# Mutating a nanobody against a NUDIX hydrolase

The target is a NUDIX hydrolase from Alphaproteobacteria.

Target sequence: MQVARQIAALPFRHEDDGTVRVLLVTSREAKRWIIPKGWPWPGCDDWLGAAHEAREEAGIIGRMAPTALGSFVYEKRRSTSIIPVRVTVYLLEVTDMLDDWPEKHERQRAWFTPAEAAQAVDVPGLKAMLQSVADLARSARL

Starting nanobody, numbered sequentially along the chain: QVQLVETGGGLVQPGGSLRLSCTASGFSLKYGFLTWYRQAPGKQRELVAVIDGATGRTNYTDSVRGRFTISRDNTKNMVYLQMNSLKPEDTAVYYCNVYSNGSWGQGTQVTVSS

Predicted starting complex, target first:
Amino acid sequence: MQVARQIAALPFRHEDDGTVRVLLVTSREAKRWIIPKGWPWPGCDDWLGAAHEAREEAGIIGRMAPTALGSFVYEKRRSTSIIPVRVTVYLLEVTDMLDDWPEKHERQRAWFTPAEAAQAVDVPGLKAMLQSVADLARSARL
Amino acid sequence: QVQLVETGGGLVQPGGSLRLSCTASGFSLKYGFLTWYRQAPGKQRELVAVIDGATGRTNYTDSVRGRFTISRDNTKNMVYLQMNSLKPEDTAVYYCNVYSNGSWGQGTQVTVSS
């Protein structure tokens, strides 16, 4: 079975009380909560491509960690097939949010606690990843 | 509409240098991902360099890393490509672009020949 590959940003910010929040966006059609993601940009390092997806889908600017947090797999429906897609995820510490951005009128964006985010998303691997962010924040490892 | 005009190409000997310029209009460079691509005869257009206009972060294809430098001037809405230590393999038409633009300019020819 051929596995396709995507890249994603997991946006977060620090709160004054020492906790973190993560930013999710809705998918275009099903309006499900997800993180910004897309196909690798040929010739470009994945972490910079992930920053690009976050800019386009969520209107955010931030510091990207160049080392991946991890990956998860989901099944993507195509016109004639279903394929597994491995998504490599990079942390993005949000420093600025734009009021106007390319996909503003196609997607909602919202801040969640990591636990709320894990409950809000559908993909099991992404749920587990969001829980690990909560654990890292509690141990002050972000 | 985004408008892109490439200039600065020419004929140069191996080891030489050129500086390409791109004037962008209809799009703010400050929040865009700005690129140079190139296309050699018979080959597909390939990414050469990218700069995030908002952060200044850059990335280069392996074959040009250390020799080419992408930069931008947000106040003039321009992007540049400084090309040093040019090789015959760099011969191509060079195009600038910005993310989401559906059209390409005419590009600028770079020819590296002894």
């Amino acid at each position: 079975m051929q596995v396709a590959r995507q890249i994603a940003a997991l946006p977060f910010r620090h709160e004054d009380d020492g906790t973190v929040r993560v930013l999710l966006v809705t998918s275009r059609e099903a309006k499900r909560w997800i993180i910004p993601k897309g196909w690798p940009w040929p010739g470009c390092d994945d972490w910079l491509g992930a920053a690009h997806e976050a800019r386009e889908e969520a209107g955010i600017i931030g510091r990207m960690a160049p080392t991946a947090l991890g990956s998860f797999v989901y099944e993507k429906r195509r016109s004639t097939s279903i394929i597994p897609v491995r998504v490599t995820v990079y942390l993005l510490e949000v420093t600025d949010m734009l009021d106007d951005w390319p996909e503003k009128h196609e997607r909602q964006r919202a801040w969640f606690t990591p636990a709320e985010a894990a409950q809000a998303v559908d993909v099991p691997g992404l749920k587990a990843m969001l829980q690990s962010v909560a654990d890292l924040a509690r141990s002050a490892r972000l | 509409q985004v408008q892109l005009v490439e200039t600065g190409g020419g004929l140069v000997q191996p080891g030489g240098s050129l500086r390409l310029s791109c004037t962008a209009s209809g799009f703010s460079l400050k929040y865009g991902f700005l690129t140079w691509y190139r296309q050699a005869p018979g080959k597909q257009r390939e990414l050469v360099a990218v700069i995030d206009g908002a952060t200044g972060r850059t990335n280069y294809t392996d074959s040009v890393r250390g020799r080419f430098t992408i930069s931008r001037d947000n106040t003039k809405n321009m992007v540049y490509l400084q090309m040093n230590s040019l090789k015959p393999e760099d011969t191509a038409v060079y195009y600038c672009n910005v993310y989401s633009n559906g059209s390409w300019g005419q590009g600028t020819q770079v020819t590296v020949s002894s």

The structures and effects on binding described here all come from computation, not from experiment.

## 1. G32K + R57Q

In the nanobody's CDR1, G32 has no steady contact with the target, while R57 in CDR2 lies against the target's W47. With both mutations the modelled interaction gets stronger, and this candidate becomes the template. K32 also finds no lasting partner, and Q57 keeps the W47 contact. An uncharged side chain may sit more comfortably near the target's R63, but the contacts do not explain the gain.

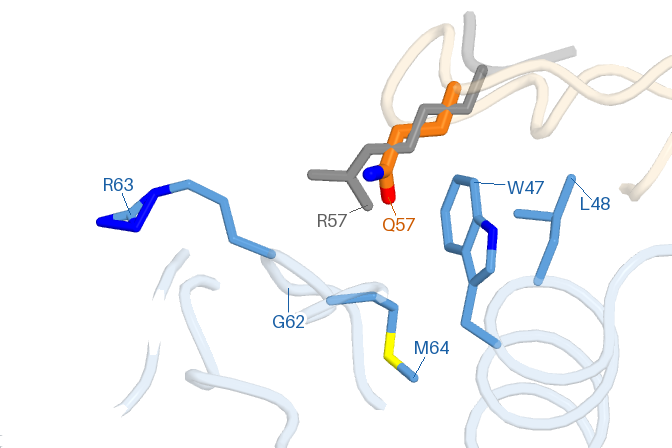
R57Q near target W47, R63 and M64, with the old side chain in gray, the new one in orange and target residues in blue. These views use one predicted model apiece and draw its polar contacts as dashes; a bond that most other predictions lack is treated as absent in the text.

## 2. V50Y + T55Q

Both sites are in CDR2, where V50 rests on the target's W41 and L48, and T55 only grazes target R55, I61 and G62. The candidate is expected to be a much weaker binder, so the template stays. No reliable docking emerges. Tyrosine may be too bulky for the valine's space, though Q55 could also contribute.

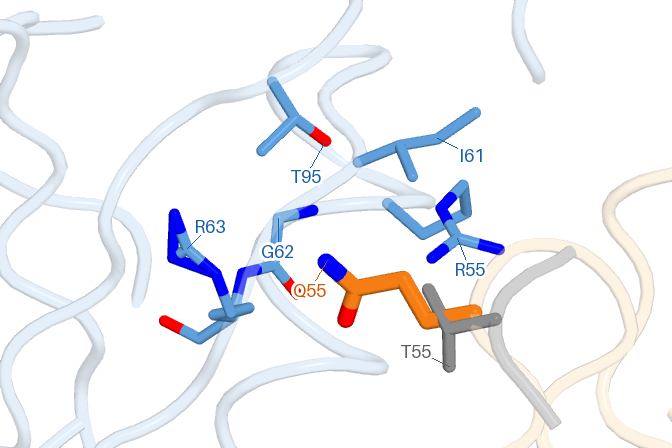
T55Q laid onto the template's pose, beside target R55, I61 and G62.

## 3. F33N + A54I + Q57Y

F33 in CDR1 spreads its ring over the target's W41 and the helix residues L48, A51, H52 and R55. In CDR2, A54 meets target I61 and Q57 meets target W47. These mutations are predicted to diminish binding sharply and are dropped. The nanobody has no convincing placement. I suspect F33N most, since a small amide cannot cover the helix as a phenyl ring does.

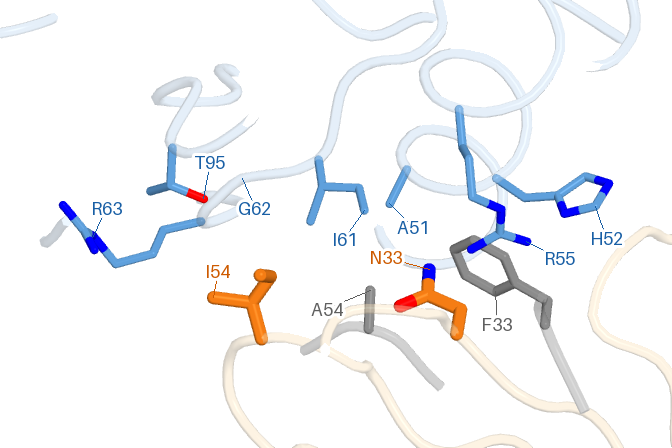
F33N and A54I with target A51, H52, R55 and I61.

## 4. D52Q + N59R

CDR2's D52 forms a salt bridge with the target's R55. N59, further along CDR2, lies against target C44 and D45 and hydrogen-bonds to the backbone and side chain of D45. The modelled interaction gets far weaker, and the template is kept. There is no trustworthy pose to inspect, but glutamine lacks the charge for a salt bridge, and arginine is probably too long to reproduce asparagine's close hydrogen bonds.

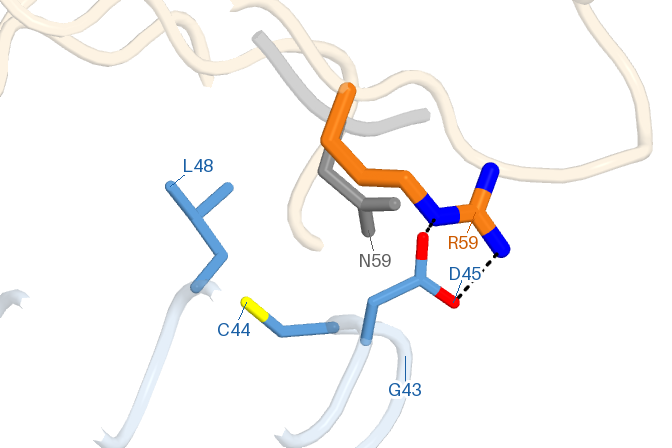
N59R beside target G43, C44, D45 and L48.

## 5. Y31G + F33E

CDR1's Y31 hydrogen-bonds through its backbone to the target's R55 and leans on target I61 and L98, while F33 covers the target helix and W41. A much weaker binder is expected, and neither mutation is retained. The binding mode becomes uncertain. Removing both rings plausibly costs much of CDR1's nonpolar contact, and glutamate would put a charge against the target's L48 and A51.

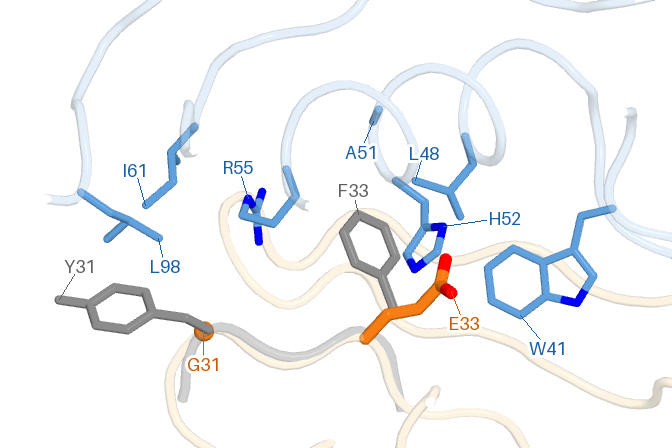
F33E and Y31G laid onto the template's pose, with target L48, A51, H52, R55, I61 and L98.

## 6. Y31T + F33V

The same CDR1 rings, Y31 on the target's I61 and L98 and F33 on its helix, now become short, branched residues. This pair is predicted to diminish binding greatly, leaving the template in place. Again no dependable pose appears. Valine is nonpolar, so the result suggests that these positions need reach and surface area as well as hydrophobicity.

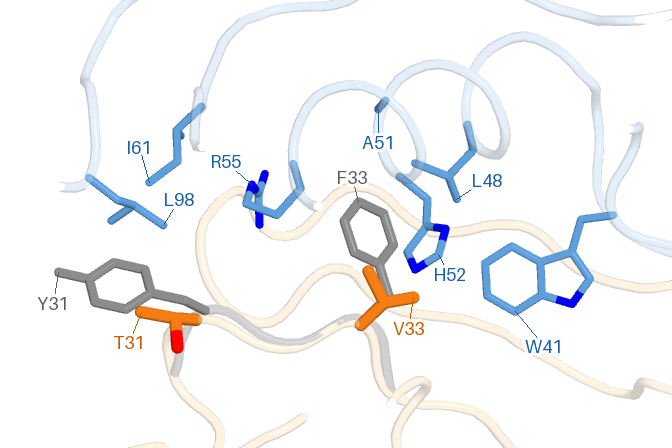
F33V and Y31T superposed on the template's pose, with target L48, A51, H52, R55, I61 and L98.

## 7. Y31T + A54I

The nanobody's Y31 and A54 both touch the target's I61, and Y31 also engages target R55 and L98. The modelled interaction gets much weaker, and the candidate is set aside. T31 merely brushes R55 and L98, without the backbone hydrogen bond, while I54 contacts R55 and I61. Framework Y37 also loses its hydrogen bond to the target's W41. Extra bulk at 54 apparently cannot replace the tyrosine, and may itself disturb the fit.

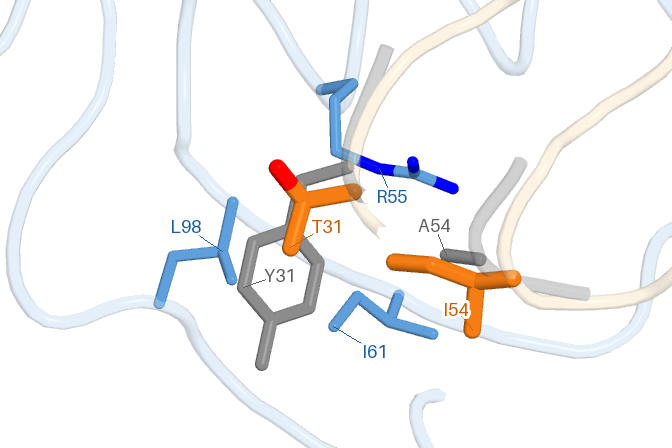
Y31T and A54I around target R55, I61 and L98.

## 8. T58F + S100K

T58 in CDR2 only skims the target's W47 and L48, and S100 in CDR3 makes no persistent contact. Together the mutations are predicted to boost binding, and the candidate takes over as the template. F58 remains peripheral, but K100 reaches the target's H52. Lysine's length and its charge near target E53 make it the likelier contributor, although the two mutations are not tested separately.

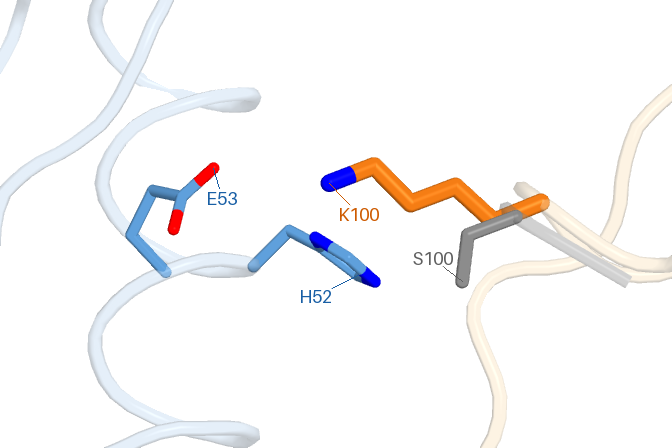
S100K beside target H52 and E53.

## 9. F33Y + D52E

These conservative mutations affect the nanobody's F33, on the target helix and W41, and D52, paired with target R55. The candidate is expected to be a far weaker binder and is not adopted. E52 keeps the salt bridge and adds target I61, and Y33 keeps the helix but loses W41. The whole nanobody shifts: its L47 and V50 reach target W47, but its Y31 leaves I61 and L98, and its T35 leaves W41. An added hydroxyl or methylene seems enough to displace a closely fitted surface.

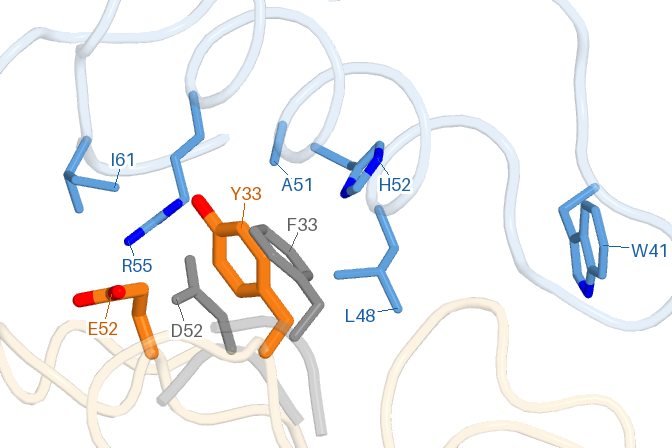
F33Y and D52E with target W41, L48, A51, H52, R55 and I61.

## 10. G53A + Y99L + N101G

In CDR3, Y99 sits against the target's W41 and H52. Neither G53 in CDR2 nor N101 in CDR3 holds a steady contact. The modelled interaction gets stronger, and all three mutations enter the template.

L99 keeps both of the tyrosine's partners, while A53 and G101 stay clear of the target. The nanobody's F33, T35 and L47 let go of target W41, its K100 picks W41 up, and its V50 gains target C44. The smaller leucine may let CDR3 settle better around the tryptophan, though the other mutations could help by altering loop shape.

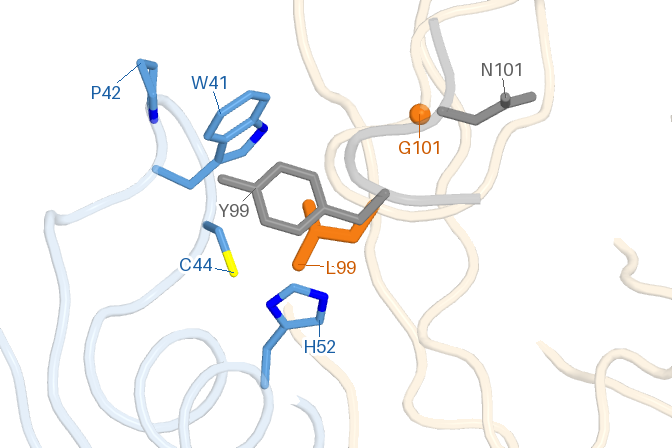
Y99L and N101G with target W41, P42, C44 and H52.

## 11. Y31F + F33W

In CDR1, Y31 still holds the target's R55, I61 and L98, and F33 covers target L48, A51, H52 and R55. Exchanging these rings is predicted to diminish binding severely, so the template stands. F31 preserves the tyrosine's contacts, but W33 keeps only L48 and A51. The nanobody's N59 gains target W47, while its Y37 loses the hydrogen bond to W41 and its L47 and V50 leave C44. The larger indole is the likelier culprit, perhaps wedging the surfaces apart.

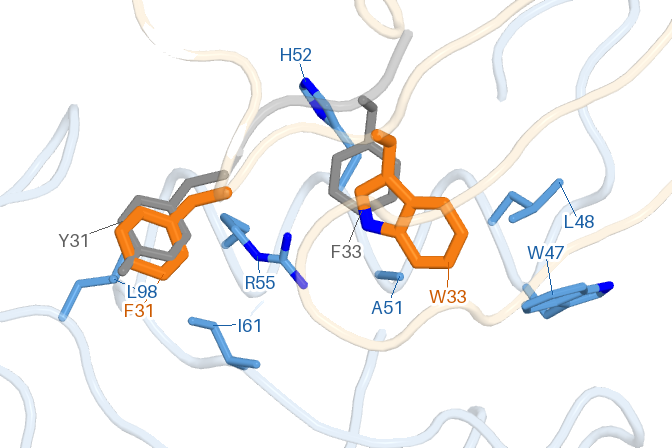
F33W and Y31F with target L48, A51, H52, R55, I61 and L98.

## 12. F33S + F58T + L99F

The nanobody's F33 lies on the target helix, F58 skirts target W47 and L48, and L99 contacts target W41 and H52. The modelled interaction gets dramatically weaker, and the candidate is discarded. No credible pose is found. Earlier templates accommodate threonine at 58 and an aromatic ring at 99, which points to F33S as the main cause.

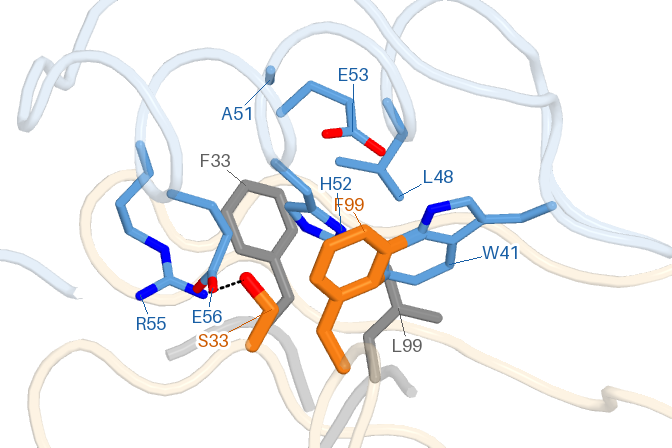
F33S and L99F near target W41, L48, A51, H52 and R55.

## 13. A54R + N59R + L99I

In this template, the nanobody's A54 touches target I61 and its L99 touches W41 and H52. Its N59 lies against target D45 and L48, hydrogen-bonding to the D45 backbone. The candidate is expected to be a much weaker binder, and the template is unchanged. Its orientation is unresolved. Both arginines may crowd sites suited to short residues, and R54 would bring positive charge near the target's R55.

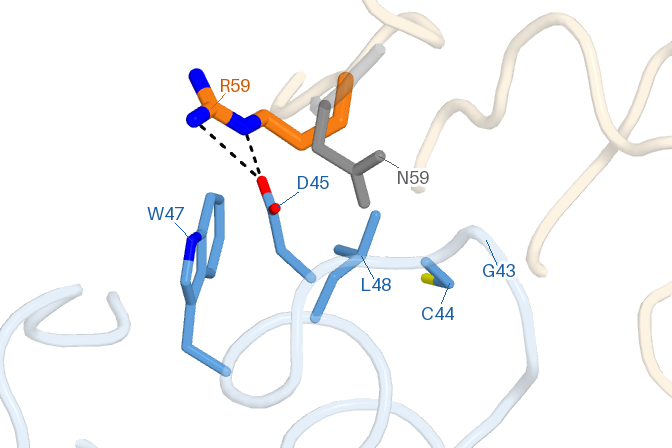
N59R among target G43, C44, D45, W47 and L48.

## 14. N59G + K100F

N59 ties CDR2 to the target's D45 backbone. K100 in CDR3 lies along target W41 and H52 and, in this template, forms a salt bridge with target E53. The mutations are predicted to diminish binding and are left behind. G59 has no hydrogen bond and hardly any contact, and the nanobody's V50 loses target C44 and L48. F100 keeps W41 and H52 but cannot pair with E53. The lost polar interactions probably matter, though their shares cannot be separated.

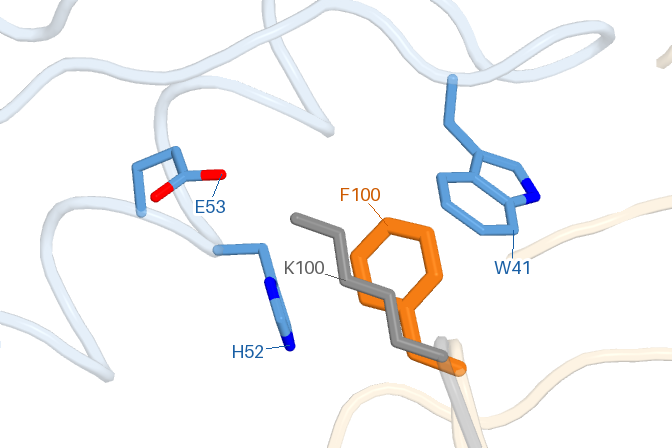
K100F with target W41, H52 and E53.

## 15. Y31F + A54M + K100S

The nanobody's Y31 and A54 share the target's I61, while K100 engages target W41, H52 and E53. Here the modelled interaction gets weaker, so the template remains. F31 keeps R55 and L98 but loses I61, and M54 contacts both I61 and R55. S100 scarcely reaches the target and makes no salt bridge. The nanobody's Y37 and V50 also lose target W41 and C44, respectively. Methionine may be crowding out the neighboring ring, while serine is likely too short to stand in for lysine.

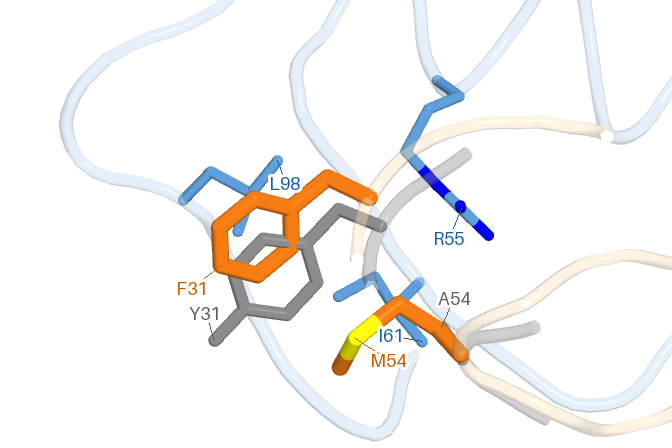
Y31F and A54M around target R55, I61 and L98.

## 16. A54L + F58S

Both mutations fall in CDR2, where A54 meets the target's I61 and F58 lightly touches target W47 and L48. The result is expected to be a far weaker binder and is not carried forward. L54 keeps I61 and S58 stays marginal, but the nanobody's Y31 loses I61 and its V50 loses target C44. As with methionine, a larger residue at 54 may displace the ring at 31. F58 could also support the loop in a way its contacts do not show.

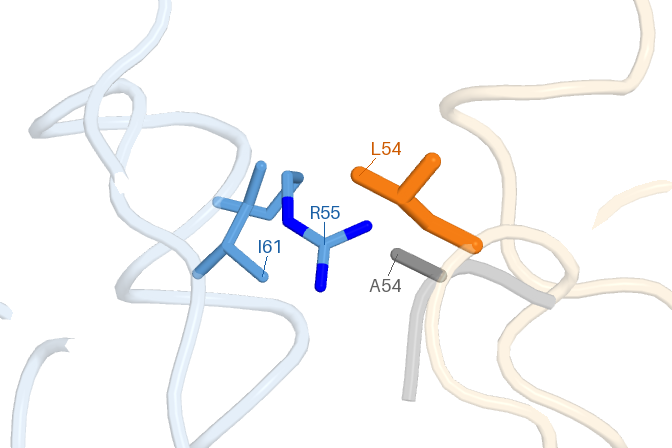
A54L beside target R55 and I61.

## 17. Y31I + F33W + L99I

The nanobody's Y31 contacts target R55, I61 and L98, its F33 covers the helix, and its L99 meets target W41 and H52. This combination is predicted to diminish binding heavily, and the template is retained. I31 keeps its backbone hydrogen bond but loses I61, W33 loses R55, and I99 loses W41. The nanobody's L47 and V50 leave target C44, and its N59 no longer nestles against D45. Both W33 candidates loosen the hold on this target loop, consistent with an oversized ring.

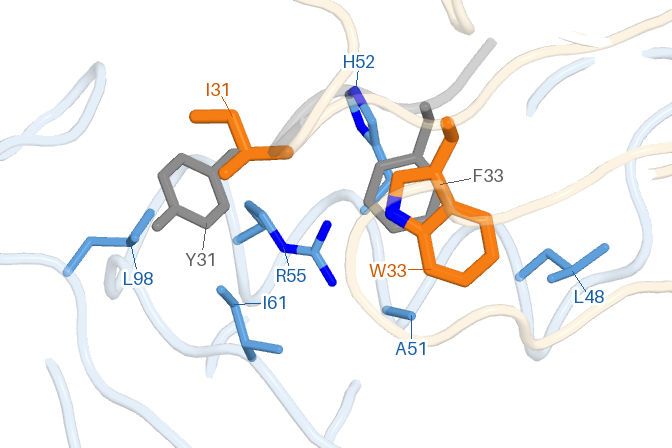
F33W and Y31I with target L48, A51, H52, R55, I61 and L98.

## The final design and what the target wants

Candidate 10 is the best overall, carrying G32K + G53A + R57Q + T58F + Y99L + S100K + N101G. It has a confidently modelled interface and is expected to be a much stronger binder than the starting nanobody.

Final sequence: QVQLVETGGGLVQPGGSLRLSCTASGFSLKYKFLTWYRQAPGKQRELVAVIDAATGQFNYTDSVRGRFTISRDNTKNMVYLQMNSLKPEDTAVYYCNVLKGGSWGQGTQVTVSS

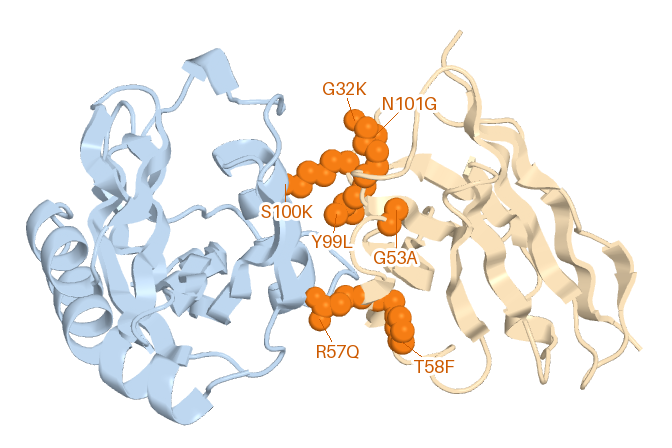
The final complex, with the target in pale blue, the nanobody in pale orange and side chains that differ from the start as orange spheres.

Every candidate combines mutations, so preferences at single positions are inferences. At the center, the predictions favor phenylalanine at nanobody position 33, lying across the target's L48, A51, H52 and R55. Every candidate that replaces it, even with tyrosine or tryptophan, is predicted to bind far more weakly. Beside it, they favor D52 for the salt bridge to target R55, and Y31 with a small A54 to share target I61.

Toward the target's W41–D45 loop, the predictions favor a compact V50, a short, polar N59 for the D45 backbone, and framework Y37 and L47 left in place. Q57 suits the edge, where in the final model it touches target W47, R63 and M64 and hydrogen-bonds to the M64 backbone. In CDR3, they favor L99 against target W41 and H52, with a long, positive K100 reaching E53.

The changes to avoid, on these predictions, are replacing F33 or D52, shrinking position 31, enlarging 50, 54 or 59, and stripping away the polar side chains at 59 and 100.